Which two proteins meet here? The target is a TIGR02444 family protein from Gammaproteobacteria bacterium, and its sequence, possibly one domain of the whole, reads: MLEQTDFPTYSIALYGKGKVEESCLRLQDEYGLDVNTVLFCYWFGARHGVAGEGLWDRIDEISRQWQGRLIRPLREARRWMKHPGFEPDREQRELRESIKADEIAAELLQQRMMQEACAGFEDSSPAEAAEAARRNAEALIQRHGIAPDREIRDLLAAISSAAFS

What is the binder? It is a minibinder of 83 residues, and every change below builds on this starting sequence: RRERRLLRELDRLMEELRELKRELERDDDDDDGTIFVSRFSHYFGEFRARGDVDEDDIERFVESAEIVIEAAESMLDRRRRRR

How does the starting design sit on the target? It is modelled as a bundle of three helices. The second and third face the target, while the first makes no listed contact. The binder's Phe36, on helix 2, rests among the target's Ser11, Ile12, Tyr15 and Leu39. Nearby on the same helix, the binder's Arg39 reaches the target's Asn36, Glu107 and Gln111, and its Tyr43 meets the target's Asp6, Pro8 and Leu108. On helix 3, the binder's Ile67, Val68 and Ala71 lie against the target's Thr9 and Ile12. The acidic loop before helix 2 faces a basic stretch of the target that includes Arg78, Lys82, Arg96 and Lys100.

How far can these answers be trusted? Every structure here, and every gain, loss or tie, is a computer's estimate and not a laboratory measurement.

Is the effect of p.Lys21Tyr on affinity positive, negative or null?

Prediction: Positive. The substitution is kept, and the result becomes the best design so far. Residue 21 of the binder lies on helix 1, and neither the old lysine nor the new tyrosine has a steady contact with the target. The modelled changes are elsewhere: the binder's Asp32 gains a salt bridge with the target's Arg78 but no longer touches Leu25, and the binder's Asp30 loses its salt bridge with the target's Lys100. These mixed shifts don't explain the gain.

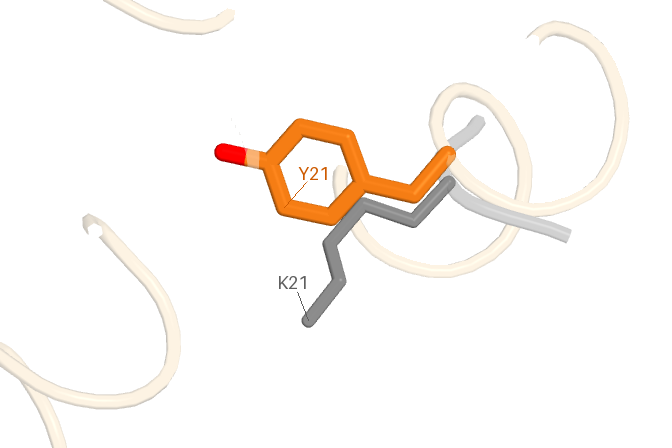
Close-up of p.Lys21Tyr, with the old side chain in gray and the new one in orange; no target residue is close enough to be drawn. Dashes in these pictures mark polar contacts in a single prediction; the description keeps to bonds found in a majority of the models.

Does p.Phe36Tyr make this binder a weaker binder of the target?

Prediction: Yes, much weaker. The best design so far keeps its phenylalanine. On helix 2, Phe36 lies against the target's Ser11, Ile12, Tyr15, Val35 and Leu39. The tyrosine holds most of these contacts and adds a hydrogen bond to Ser11, but it loses Ile12. Away from the site, the binder's Asp28 and Asp29 also lose salt bridges with the target's Lys82. A likely reason is that the added hydroxyl is a poor match for a mostly greasy pocket, and that one hydrogen bond doesn't make up for it.

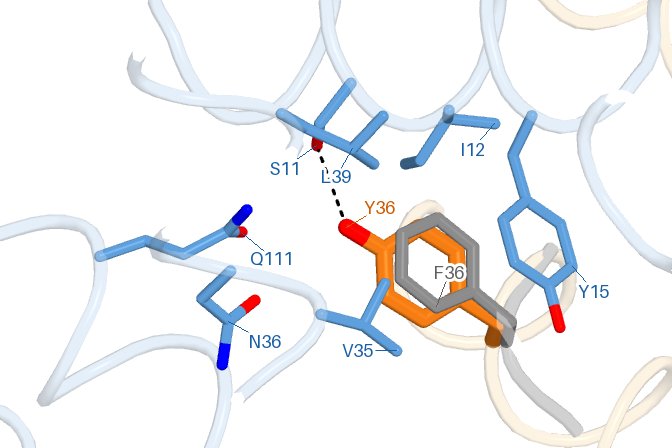
Close-up of p.Phe36Tyr with the target's Ser11, Ile12, Tyr15, Val35, Asn36, Leu39 and Gln111.

Compare the p.Asp32Glu variant with the best design so far: which binds the target more tightly?

Prediction: Neither; they look equivalent, so the aspartate stays. Residue 32 is at the start of helix 2, where Asp32 forms salt bridges with the target's Arg78 and Arg79. The glutamate keeps both and also touches the target's Leu25. The two side chains carry the same charge and differ only in length, which probably explains why so little changes.

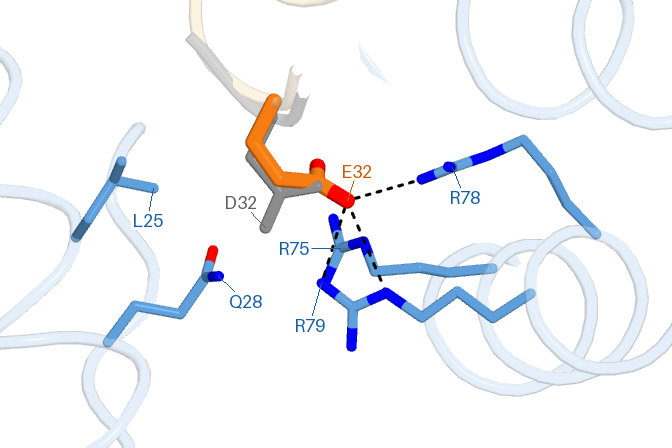
Close-up of p.Asp32Glu with the target's Leu25, Gln28, Arg75, Arg78 and Arg79.

Is p.Asp32Tyr likely to be harmful to binding?

Prediction: No, likely neutral. The best design so far is unchanged by this step. Here the same position loses its negative charge, and with it the salt bridges to the target's Arg78 and Arg79. In exchange, the tyrosine lies against the target's Tyr15, Leu25, Gln28 and Val35 and forms a hydrogen bond with Gln28. The new contacts plausibly offset the lost ones.

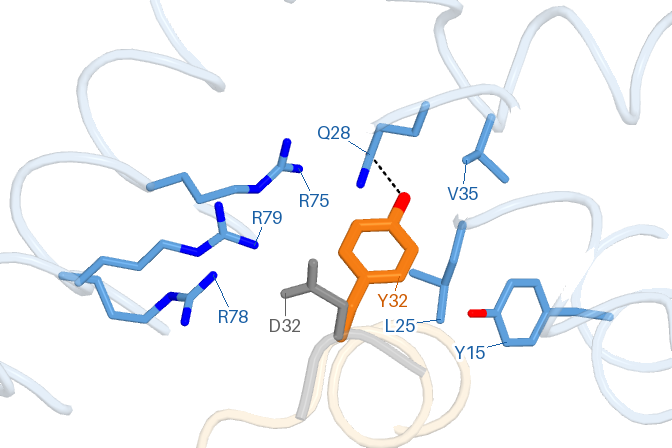
Close-up of p.Asp32Tyr with the target's Tyr15, Leu25, Gln28, Val35, Arg75, Arg78 and Arg79.

Determine whether binding rises after p.Glu63Arg.

Prediction: Yes, it rises. This substitution is carried forward alongside Tyr21, giving a new best design so far. Residue 63 is on helix 3, and as a glutamate it has no steady contact with the target. The arginine reaches the target's Glu3 and forms a salt bridge with it. Swapping a negative charge for a positive one beside an acidic residue is the likely source of the gain. The binder's His42 loses its contact with the target's Ala101 in the same model.

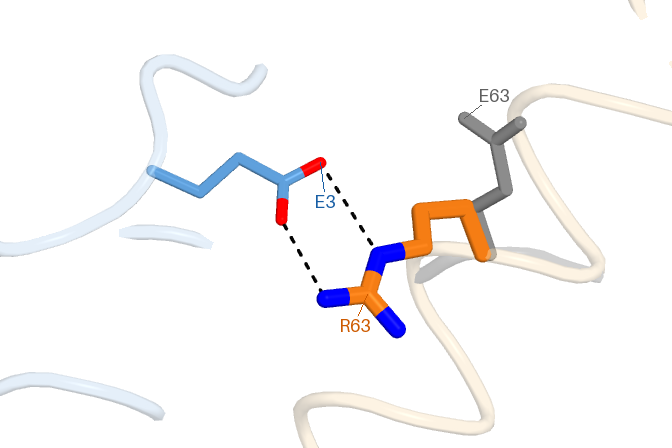
Close-up of p.Glu63Arg with the target's Glu3.

Is p.Leu10Ile likely to make the binder stickier toward the target?

Prediction: No, likely less sticky, so Leu10 remains. This is another helix 1 position without a steady target contact, before or after the change. The only contact that shifts is a gain, a salt bridge between the binder's Arg82 and the target's Glu22. The contacts therefore don't account for the expected loss.

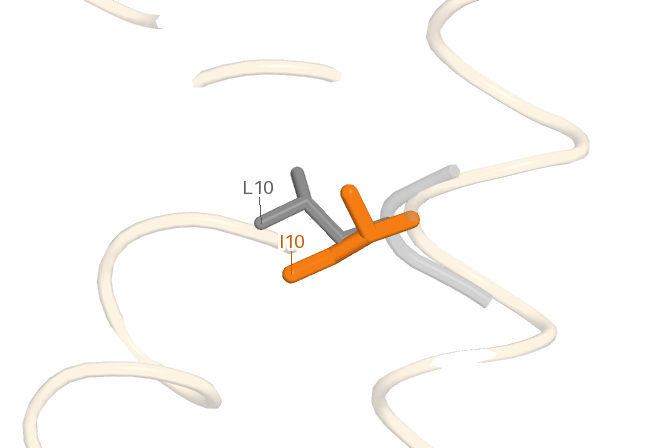
Close-up of p.Leu10Ile; no target residue is close enough to be drawn.

Is the effect of p.Arg39Met on affinity positive, negative or null?

Prediction: Negative, and strongly so. The arginine stays in the best design so far. From helix 2, Arg39 lies against the target's Ile12, Glu107 and Leu108 and makes hydrogen bonds to Asn36 and Gln111. The methionine still touches Ile12, Glu107, Leu108 and Gln111, but both hydrogen bonds are gone. Because most of the packing survives, the lost polar contacts are the likelier cause. Other shifts may contribute, since the binder's Phe36 also loses Ile12 in this model.

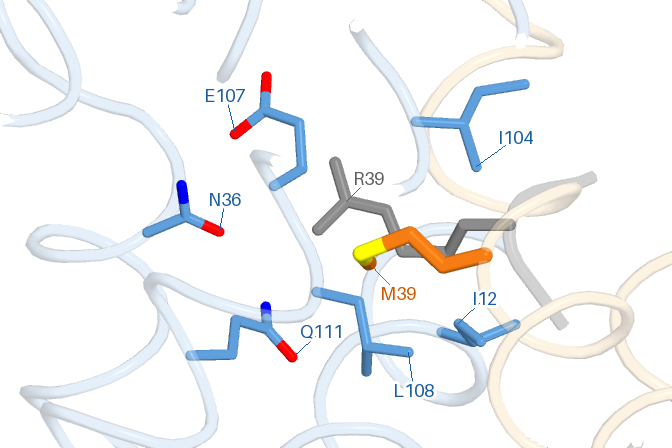
Close-up of p.Arg39Met with the target's Ile12, Asn36, Ile104, Glu107, Leu108 and Gln111.

Does p.Asp32Asn make this binder a weaker binder of the target?

Prediction: No, binding is expected to be unchanged, and the aspartate is retained. In the current model, Asp32 has a salt bridge with the target's Arg79 and sits close to the binder's own Asp29, a like charge. The asparagine has no charge, yet it keeps a hydrogen bond to Arg79 and touches Leu25. Keeping a polar link to that arginine may be enough here.

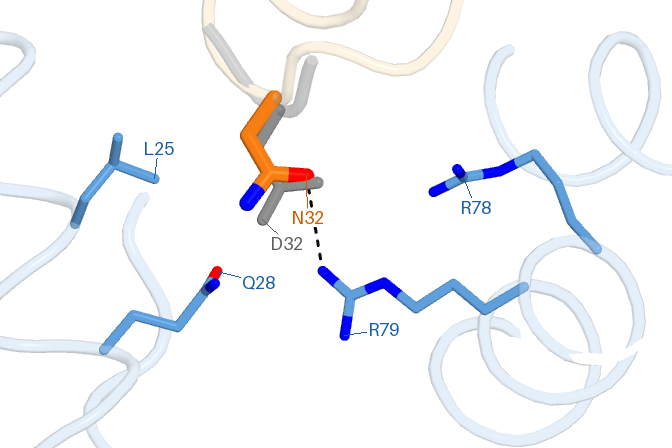
Close-up of p.Asp32Asn with the target's Leu25, Gln28, Arg78 and Arg79.

Compare the p.Glu46Val variant with the best design so far: which binds the target more tightly?

Prediction: Neither; the two look equivalent, and Glu46 is left in place. Residue 46 is towards the end of helix 2, where the glutamate only grazes the target's Leu108. The valine makes no steady contact at all. With so little to lose, a flat result is unsurprising.

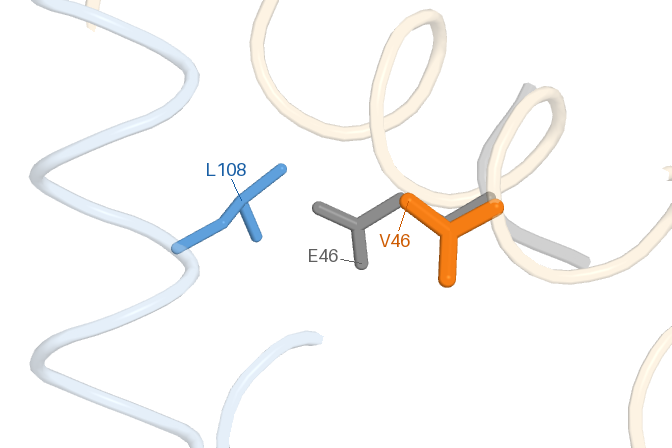
Close-up of p.Glu46Val with the target's Leu108.

Is p.Ala71Lys likely to be harmful to binding?

Prediction: Yes, likely very harmful, and the alanine is retained. Ala71 is on helix 3, against the target's Ile12. The lysine gives up that contact, reaching instead to Gly16 and Glu21 and forming a salt bridge with Glu21. Meanwhile, the binder's Ser64 and Ile67 lose their contacts with the target's Thr9. The likely problem is size: a long, charged side chain replaces a small one at a close contact, and the new salt bridge doesn't compensate.

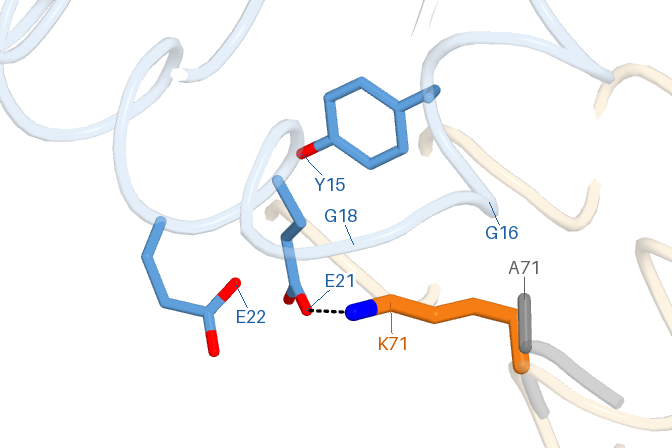
Close-up of p.Ala71Lys, the old binder laid onto the new pose, with the target's Tyr15, Gly16, Gly18, Glu21 and Glu22.

Determine whether binding rises after p.Ile67Asp.

Prediction: No, it falls, and the best design so far keeps Ile67. This helix 3 isoleucine lies against the target's Thr9 and Ala13. The aspartate loses both contacts and ends up near the target's Glu3, which is also negative. Lost greasy contact and like charges brought close together both plausibly count against it.

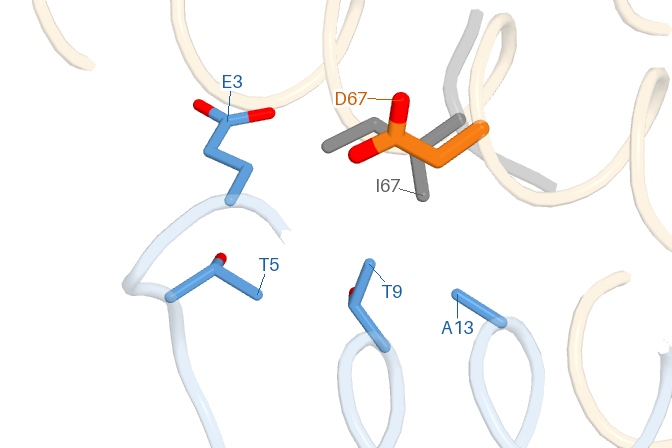
Close-up of p.Ile67Asp with the target's Glu3, Thr5, Thr9 and Ala13.

Is p.Glu46Gln likely to make the binder stickier toward the target?

Prediction: No, likely unchanged, so this step isn't adopted. The glutamine removes the charge at position 46 but keeps a similar size. It brushes the target's Leu108 and Leu109, much as the glutamate brushes Leu108. Like the valine tried here, it suggests that this edge position contributes little.

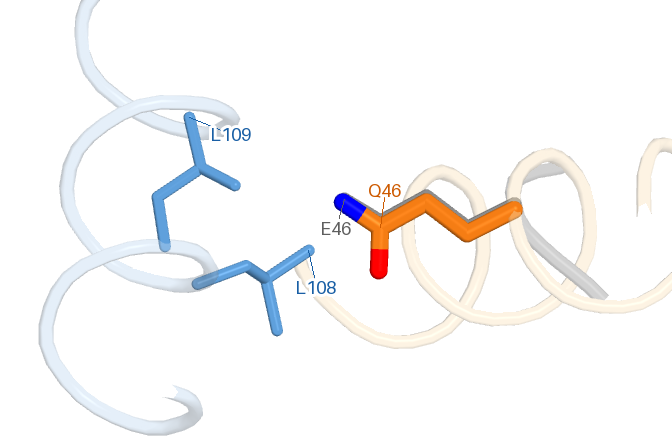
Close-up of p.Glu46Gln with the target's Leu108 and Leu109.

Is the effect of p.Ala71Asn on affinity positive, negative or null?

Prediction: Negative, and the alanine stays. The asparagine still touches the target's Ile12 and even adds a hydrogen bond to that residue's backbone. Nearby, however, the binder's Arg79 loses its salt bridge with the target's Glu21, and the binder's Arg78 loses a hydrogen bond to the backbone of Gly18. As with the lysine, a larger, polar side chain seems ill suited to this tight spot.

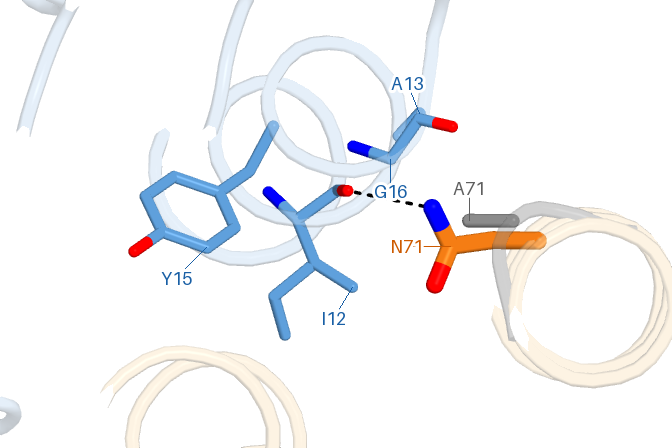
Close-up of p.Ala71Asn with the target's Ile12, Ala13, Tyr15 and Gly16.

Does p.Ser38Ala make this binder a weaker binder of the target?

Prediction: No, binding is expected to hold level, and Ser38 remains. This helix 2 serine has only a marginal contact with the target's Ile104, and the alanine has none that lasts. The hydroxyl appears to do little for binding.

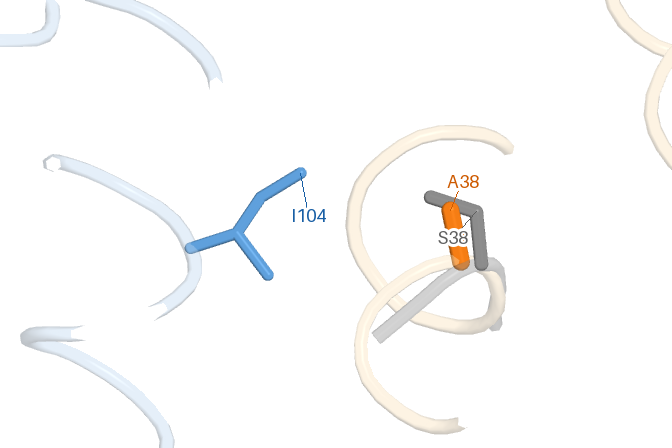
Close-up of p.Ser38Ala with the target's Ile104.

Compare the p.Asp32Ile variant with the best design so far: which binds the target more tightly?

Prediction: The best design so far does, by a wide margin, so Asp32 stays. The isoleucine lies against the target's Tyr15 and Leu25 but has no polar contact with the target. Glutamate, asparagine and tyrosine each keep one at this position, which may be why they are tolerated. The model also shifts nearby: the binder's Asp29 loses its backbone hydrogen bond to the target's Lys100, and its Asp30 loses a salt bridge with Arg96.

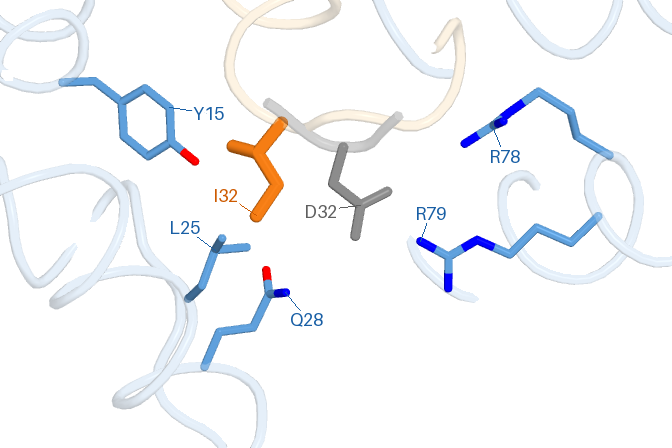
Close-up of p.Asp32Ile with the target's Tyr15, Leu25, Gln28, Arg78 and Arg79.

Which design ends as the best overall? It is the one carrying p.Lys21Tyr and p.Glu63Arg together, predicted to bind far better than the starting design, and its sequence is: RRERRLLRELDRLMEELRELYRELERDDDDDDGTIFVSRFSHYFGEFRARGDVDEDDIERFVRSAEIVIEAAESMLDRRRRRR

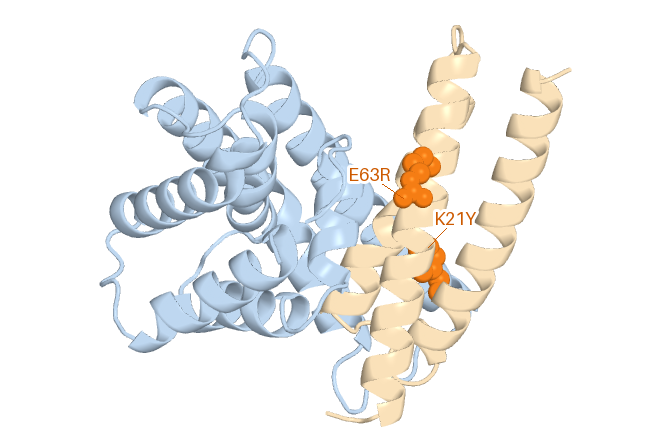
The whole final complex, with the target in pale blue, the binder in pale orange and the side chains that differ from the start as orange spheres.

What does this target want from a binder?

Prediction: The models favor a greasy centre with matched charges around it. On helix 2, position 36 favors phenylalanine against the target's Ile12, Tyr15, Val35 and Leu39; even an added hydroxyl is costly. Position 39 favors arginine, which can bond to the target's Asn36 and Gln111 as well as pack. Position 32 accepts acidic, amide or tyrosine side chains, but not isoleucine, so a polar contact seems to matter more there than charge.

On helix 3, position 71 favors a small alanine beside the target's Ile12, since both larger, polar replacements lose. Position 67 favors isoleucine over aspartate, and position 63 favors arginine facing the target's Glu3. Positions 38 and 46 look tolerant of the few changes tried.

What should be avoided? The predictions warn against polar groups in the greasy centre, bulk at position 71 and negative charge near Glu3. They also warn against counting contacts alone: several losing variants gain a hydrogen bond or salt bridge. Helix 1 matters too, as tyrosine at 21 and leucine at 10 are favored, though the contacts don't show why. The acidic loop's pairing with the target's basic residues looks useful, but no step changes that loop directly, so its worth remains an inference.